Student: The target is Replication factor A protein 3 from Brettanomyces: MEAIRVNAKYIEQFPNRTVKVIGKLENFDASSKTGVLQSNGVVNLKFPANSPSYTKGKWYEFVATVDGTDSSLKVIEGVDMGDKLNEKAVNKMVDLCHKFPELFYDKSVSA

The starting antibody Fv, numbered sequentially along each chain, is: VH: EVQLVESGGGLVQPGGSLRLSCAASGFDLSIDFIHWVRQAPGKGLEWVAYIYAKRGSTSYADSVKGRFTISADTSKNTAYLQMNSLRAEDTAVYYCARNDKYSTTPGYFGYWGQGTLVTVSS VL: DIQMTQSPSSLSASVGDRVTITCRASQSIPFVLAWYQQKPGKAPKLLIYSADNLQSGVPSRFSGSGSGTDFTLTISSLQPEDFATYYCQQYKSTPLTFGQGTKVEIK

Predicted starting complex, target first:
Amino acid sequence: MEAIRVNAKYIEQFPNRTVKVIGKLENFDASSKTGVLQSNGVVNLKFPANSPSYTKGKWYEFVATVDGTDSSLKVIEGVDMGDKLNEKAVNKMVDLCHKFPELFYDKSVSA
Amino acid sequence: EVQLVESGGGLVQPGGSLRLSCAASGFDLSIDFIHWVRQAPGKGLEWVAYIYAKRGSTSYADSVKGRFTISADTSKNTAYLQMNSLRAEDTAVYYCARNDKYSTTPGYFGYWGQGTLVTVSS
Amino acid sequence: DIQMTQSPSSLSASVGDRVTITCRASQSIPFVLAWYQQKPGKAPKLLIYSADNLQSGVPSRFSGSGSGTDFTLTISSLQPEDFATYYCQQYKSTPLTFGQGTKVEIK
């Protein structure tokens, strides 16, 4: 199943769905297994007990399930995207994915 | 630029009512958390309420539940605080504030209005 | 409800001093804490968010630290314009709550 690309603006539309999000990791707390990703707004992250450590200040792409109650992301996996991405370009790309969903992903995963 | 402008403050007797307005510009009020935060003279900050119009959700501090109602008119890009059964302890400067960044949760306040004074006195 | 307790309630310091203000939460709030500066007659100004992230436009002499229940705002070299009252605020859950404030007076 293809994961829908989201940022803070779009997460609420996809409760309990698997999504992918690109953003800059603002905070990571290993003891509580929580974090914050900046992705056109605040994205709250929950990590599994066995997750690797993630580095504050780096860009990541996370694949996660949207928690249906609070729209936090239950992280499945993360990929380091380096230290430099164009935030405005990433945000524009995500907006286009939602404006033209038929060009970017299967209609069966669109809400 | 983001701006929040409060209005509607004034002098009112105990038991009276007053409606505050928070006119927003530079952003769409309907998709952000809008808060009221008050400060009694010489005292600290107290969060009063929020509205998140996108989901129709509101929340209130216990001190004002049942007496105050937060609402929004998205066509006017304006939030309101209807204050009923006012008490002397409601005397404060009332600030309108917004979450610093877009979020699906109430957060911290990057944007504040200038404040409007409400005085509840006989 | 989560109560926020600041210490001290007031302090006097000289220009150039290192100033430390603490904030304690009544329960864990991992890192969802903000710090504000307020000058008389003005609205509060956001300084720090998520415990240790400096807001854009805020001088680098301000820094935040801490996690869980214990948090600190530090001014590394106090300037005359830093005369103000400082507040912490938790945003883990409603009701959103502030500390009682710390008044910083410059001697």

All structures and binding effects here are computational predictions, not measurements.

What does heavy Y52R/Y108R do?

Tutor: It is favored by the calculation and becomes the reference. In CDR-H2, heavy R52 turns a hydrogen bond with target E12 into a salt bridge, though heavy K54 loses its own bridge there. In CDR-H3, heavy 108 goes from no steady contact to a salt bridge with target E26. Heavy Y102 and T105 also gain hydrogen bonds. Pairing arginines with glutamates probably helps, but either edit could be responsible.

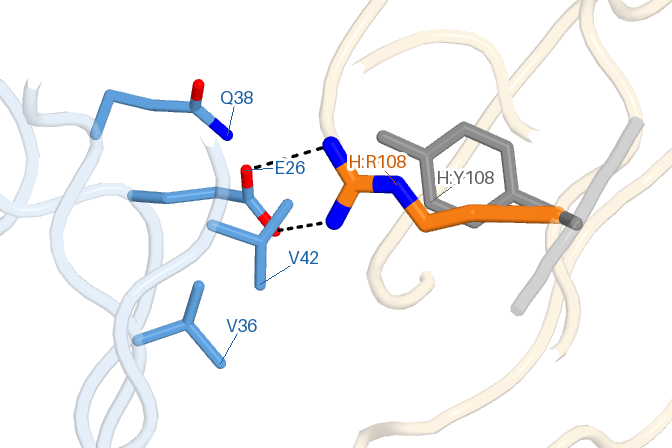
Heavy Y108R near target E26, with the old side chain gray, the new orange and target residues blue. In every panel, a dashed line is a polar contact in that particular model; the discussion ignores those that don't recur across predictions.

Student: What about heavy S103E/R108Y with light F31W?

Tutor: The calculation strongly disfavors it and finds no reliable pose. Heavy S103 sits against target V42, and light F31, in CDR-L1, lies across target N27, D29 and T34 to V36. Burying a charge, enlarging that ring or losing the heavy R108 bridge could each hurt.

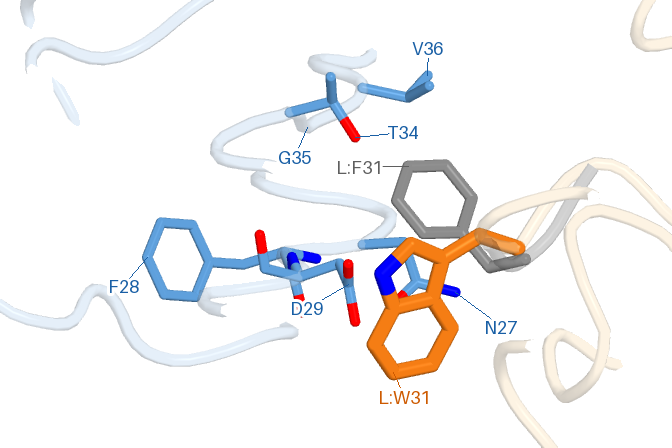
Light F31W by target N27, D29 and V36, overlaid on the earlier pose.

Student: And heavy R55S with light F31V/S50I?

Tutor: Binding is predicted to diminish sharply, with no trustworthy pose. Serine cannot keep heavy R55's salt bridge to target E12, valine offers less surface than phenylalanine, and isoleucine lacks the hydroxyl that light S50, in CDR-L2, offers target E26.

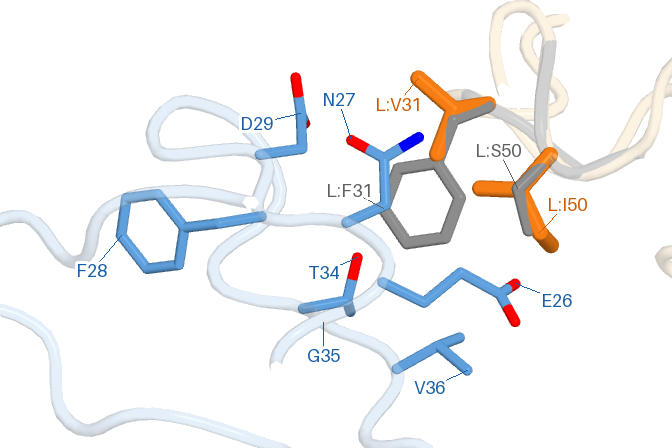
Light F31V/S50I by target E26, N27 and V36, overlaid on the earlier pose.

Student: How does heavy R52H/S103M/R108S fare?

Tutor: It is heavily disfavored by the calculation, and its placement is uncertain. Both arginines acquired earlier are gone, probably taking their salt bridges with them, while methionine may crowd target V42.

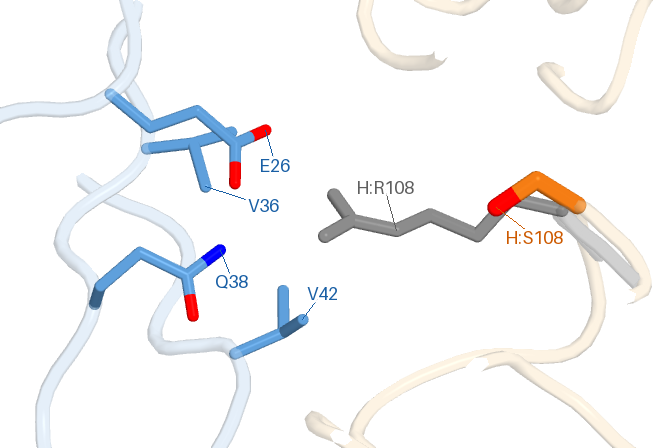
Heavy R108S near target E26 and Q38, overlaid on the earlier pose.

Student: Take heavy R52S/S103Y with light Y49H.

Tutor: A large drop in binding is predicted, without a dependable pose. Heavy 52 loses the charge facing target E12, heavy 103 becomes bulky, and the framework tyrosine resting against target E26 shrinks. Their effects cannot be separated.

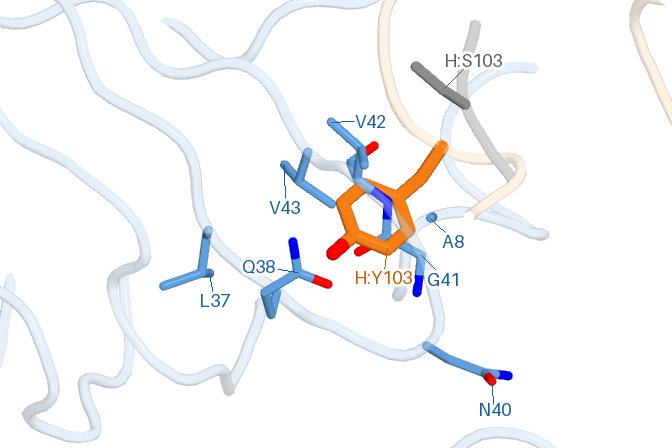
Heavy S103Y near target Q38 and V42, overlaid on the earlier pose.

Student: What happens with heavy R55F/T105E?

Tutor: The calculation disfavors it by a wide margin, leaving the pose unresolved. Phenylalanine cannot form a salt bridge with target E12, and glutamate may be too long to reproduce heavy T105's hydrogen bond to target N44.

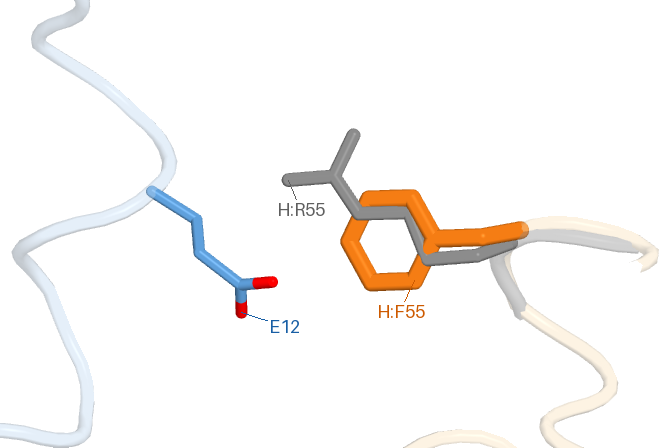
Heavy R55F with target E12.

Student: And heavy T105V with light S50A?

Tutor: These are predicted to diminish binding greatly, and no convincing pose emerges. Each removes a hydroxyl with little change in size, suggesting that the hydrogen bond to target N44, the one to E26, or both, matter.

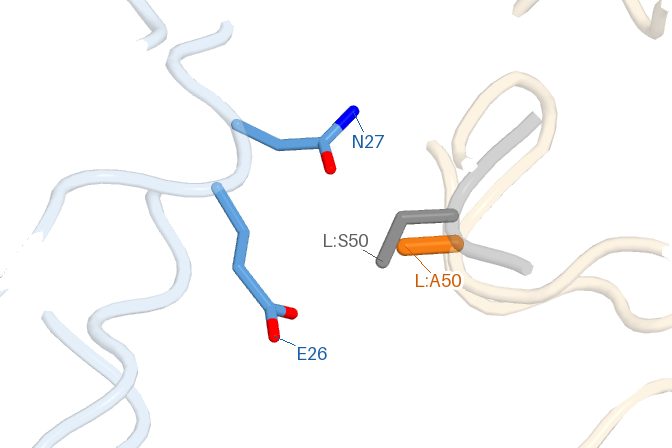
Light S50A beside target E26 and N27.

Student: What of heavy Y102G with light F31Y?

Tutor: That pair is strongly disfavored by the calculation, with no reliable placement. Heavy Y102 rests on the target helix at A8 and K9 and hydrogen-bonds to E12. Glycine removes that side chain and may loosen the loop, so the hydroxyl added at light 31 cannot be judged separately.

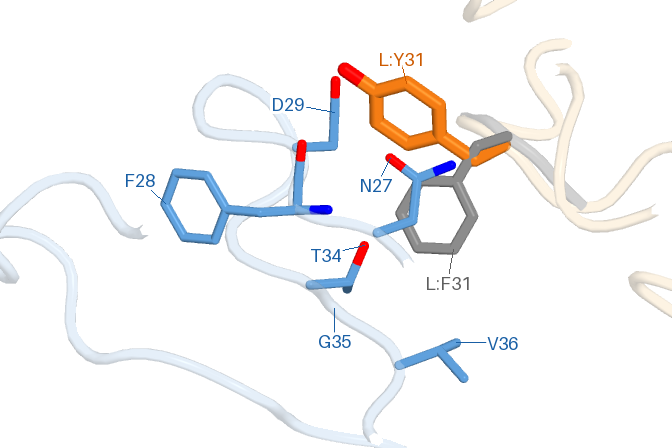
Light F31Y by target N27, D29 and V36, overlaid on the earlier pose.

Student: How about heavy I31D with light P30I?

Tutor: This variant is predicted to boost binding and becomes the reference. Heavy 31, in CDR-H1, has no steady contact before or after. Light I30 keeps proline's contact with target D29 but loses S32, and heavy R55 packs less against target E12. The contacts do not explain the gain.

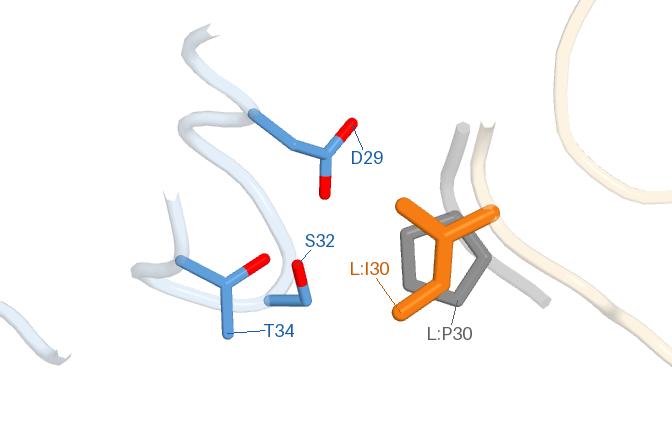
Light P30I near target D29, S32 and T34.

Student: And heavy R55K with light I30H?

Tutor: The calculation strongly disfavors it. Yet lysine keeps the salt bridge to target E12, and histidine replaces packing against target D29 with a hydrogen bond. The contacts leave the loss unexplained: an added hydrogen bond does not guarantee improvement.

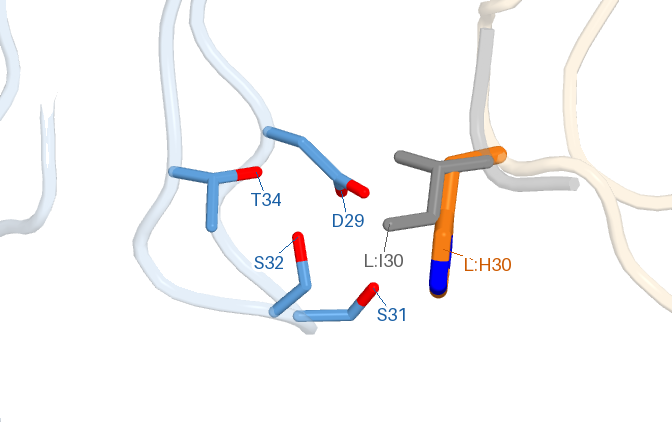
Light I30H near target D29, S32 and T34.

Student: What does heavy Y102H with light F31Q give?

Tutor: Predicted binding diminishes steeply, and the pose is uncertain. Histidine may not reach target E12 as tyrosine does, while glutamine lacks a flat ring to cover target G35 and V36.

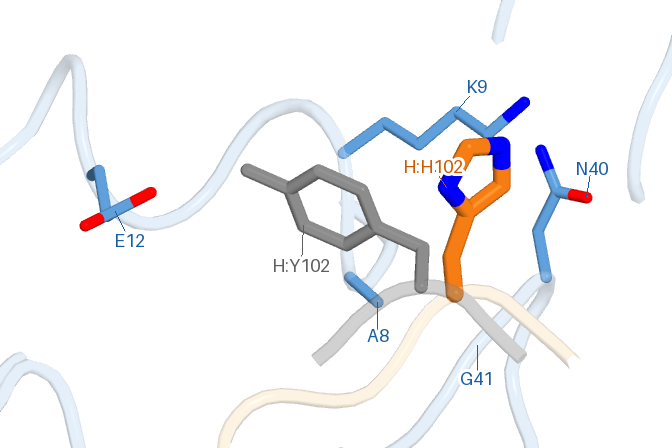
Heavy Y102H by target A8, K9 and E12, overlaid on the earlier pose.

Student: Consider heavy K101S/S103M/R108L.

Tutor: It is heavily disfavored by the calculation, without a credible pose. These CDR-H3 edits shorten the side chain touching target Q38, add bulk beside V42 and remove the charge facing E26. Any could contribute.

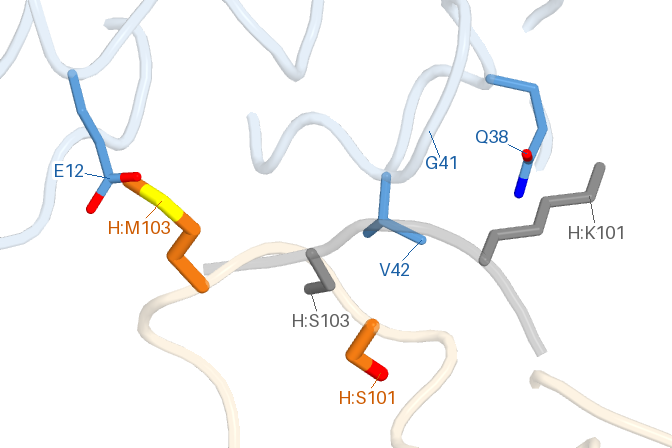
Heavy S103M/K101S near target Q38 and V42, overlaid on the earlier pose.

Student: What about heavy D32Y/K101E with light V32F?

Tutor: A large boost in binding is predicted, making this the reference. Light 32, previously without steady contact, now packs against target T34 and V36, and light I30 also reaches T34. Heavy E101 leaves target Q38 and only grazes G41 and V42, while heavy 32 still makes no steady contact. Better coverage of the target strand is a plausible cause, though no edit is isolated.

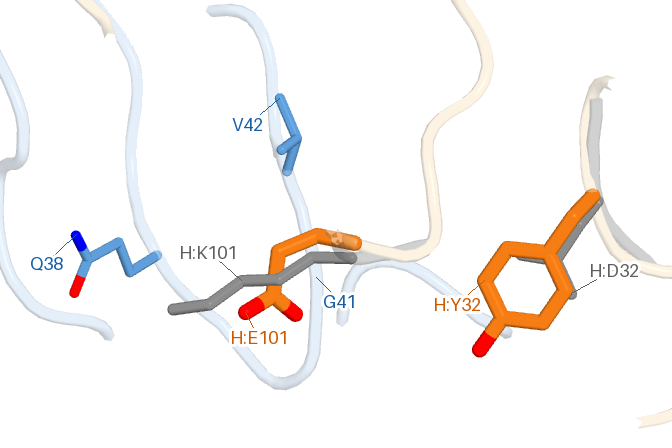
Heavy K101E/D32Y with target Q38, G41 and V42.

Student: And heavy Y102F/R108L?

Tutor: The calculation disfavors it strongly. Heavy F102 keeps the packing against target A8 and K9 and the backbone bond to V42, but loses the hydrogen bond to E12. Leucine loses the bridge to target E26. New contacts from heavy E101 apparently cannot compensate.

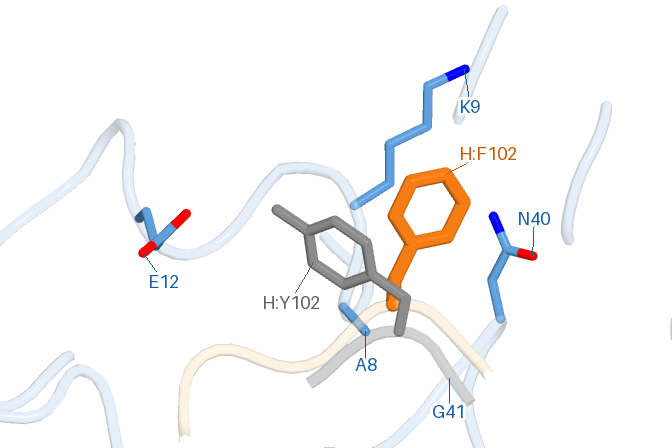
Heavy Y102F near target A8, K9 and E12.

Student: How does heavy S103Y with light Y49K/S50H do?

Tutor: It is predicted to diminish binding substantially. Heavy Y103 only brushes target V42. Light K49, despite its charge, hardly reaches target E26 and loses tyrosine's hydrogen bond to Q38. Light H50 picks up target V36 but gives up E26, as does heavy R108. Dismantling the contacts around that glutamate is probably costly.

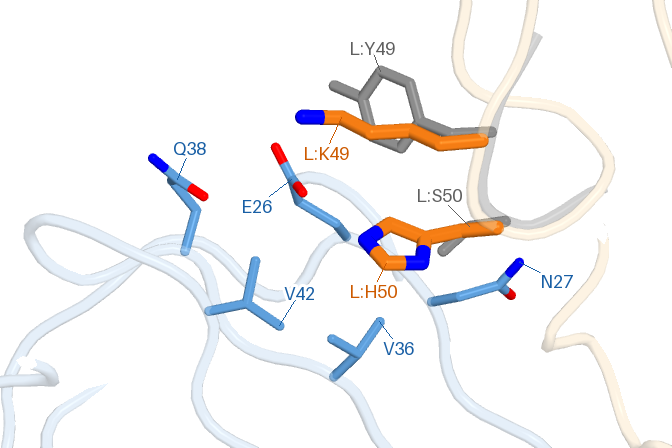
Light S50H/Y49K near target E26, N27 and Q38.

Student: And heavy R52E/R55F?

Tutor: This is strongly disfavored by the calculation, and the antibody docks differently. Both salt bridges to target E12 disappear. Heavy E52 just grazes target R17, and heavy F55 finds no steady partner. Repulsion from target E12 may contribute to the shift.

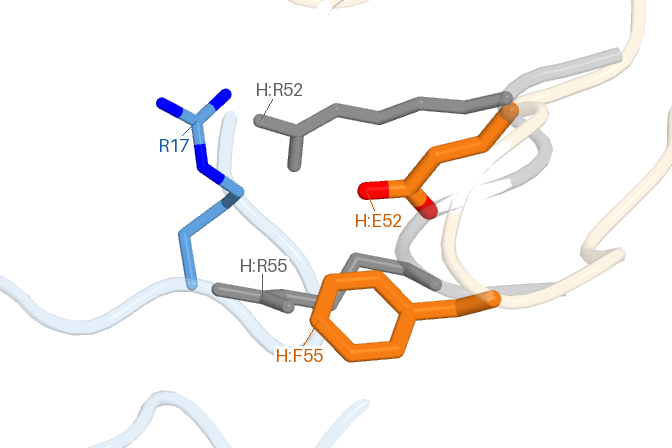
Heavy R52E/R55F with target R17, the old binder overlaid on the new pose.

Student: What about heavy R108F with light F31E?

Tutor: Predicted binding diminishes greatly, with no dependable pose. The charge paired with target E26 is removed, and a carboxylate replaces the ring beside target D29, where it may be repelled.

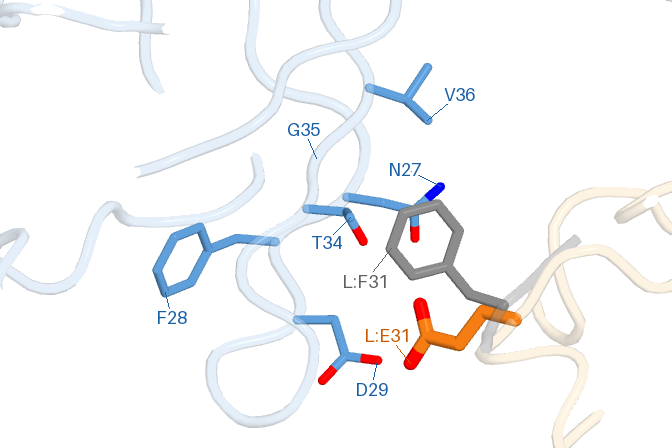
Light F31E near target N27, D29 and V36.

Student: And heavy Y102T/T105I?

Tutor: The calculation disfavors it by a large margin. Heavy T102 keeps target A8 and the backbone bond to V42 but loses K9 and E12. Heavy I105 touches target N44 without hydrogen-bonding. Heavy T104 gains bonds to the target backbone, evidently too little to offset the losses.

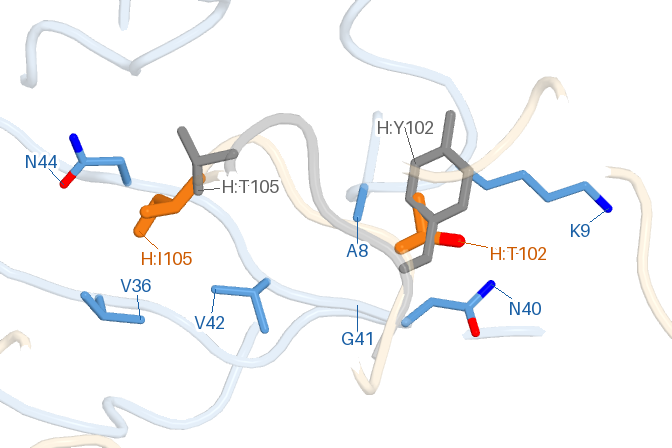
Heavy Y102T/T105I near target A8, K9, V42 and N44.

Student: Which design comes out best?

Tutor: The one carrying heavy I31D/D32Y/Y52R/K101E/Y108R and light P30I/V32F. It is strongly favored over the start, with a confidently predicted interface: VH: EVQLVESGGGLVQPGGSLRLSCAASGFDLSDYFIHWVRQAPGKGLEWVAYIRAKRGSTSYADSVKGRFTISADTSKNTAYLQMNSLRAEDTAVYYCARNDEYSTTPGRFGYWGQGTLVTVSS VL: DIQMTQSPSSLSASVGDRVTITCRASQSIIFFLAWYQQKPGKAPKLLIYSADNLQSGVPSRFSGSGSGTDFTLTISSLQPEDFATYYCQQYKSTPLTFGQGTKVEIK

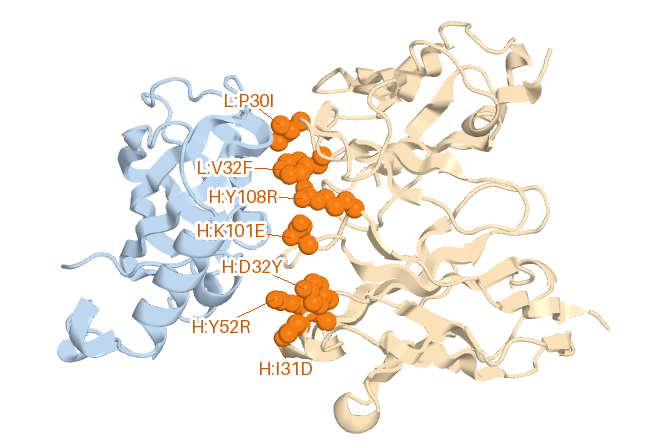
The final complex, target pale blue and binder pale orange, with side chains differing from the start as orange spheres.

Student: So what does this target want?

Tutor: The predictions favor positive charges and hydrogen-bond donors around its glutamates. Heavy R52, R55 and Y102 engage target E12, while heavy R108 and light Y49 and S50 surround E26. Light D52 pairs with target K56, though no variant tests it.

They also favor hydrophobic coverage around target T34 and V36 by light I30, F31 and F32, a small serine at heavy 103 beside target V42, and a hydroxyl at heavy 105 for target N44.

Avoid removing those arginines or hydroxyls, enlarging heavy 103, replacing light F31, or putting acids opposite acids. Because every variant combines edits, these preferences for individual positions remain inferences.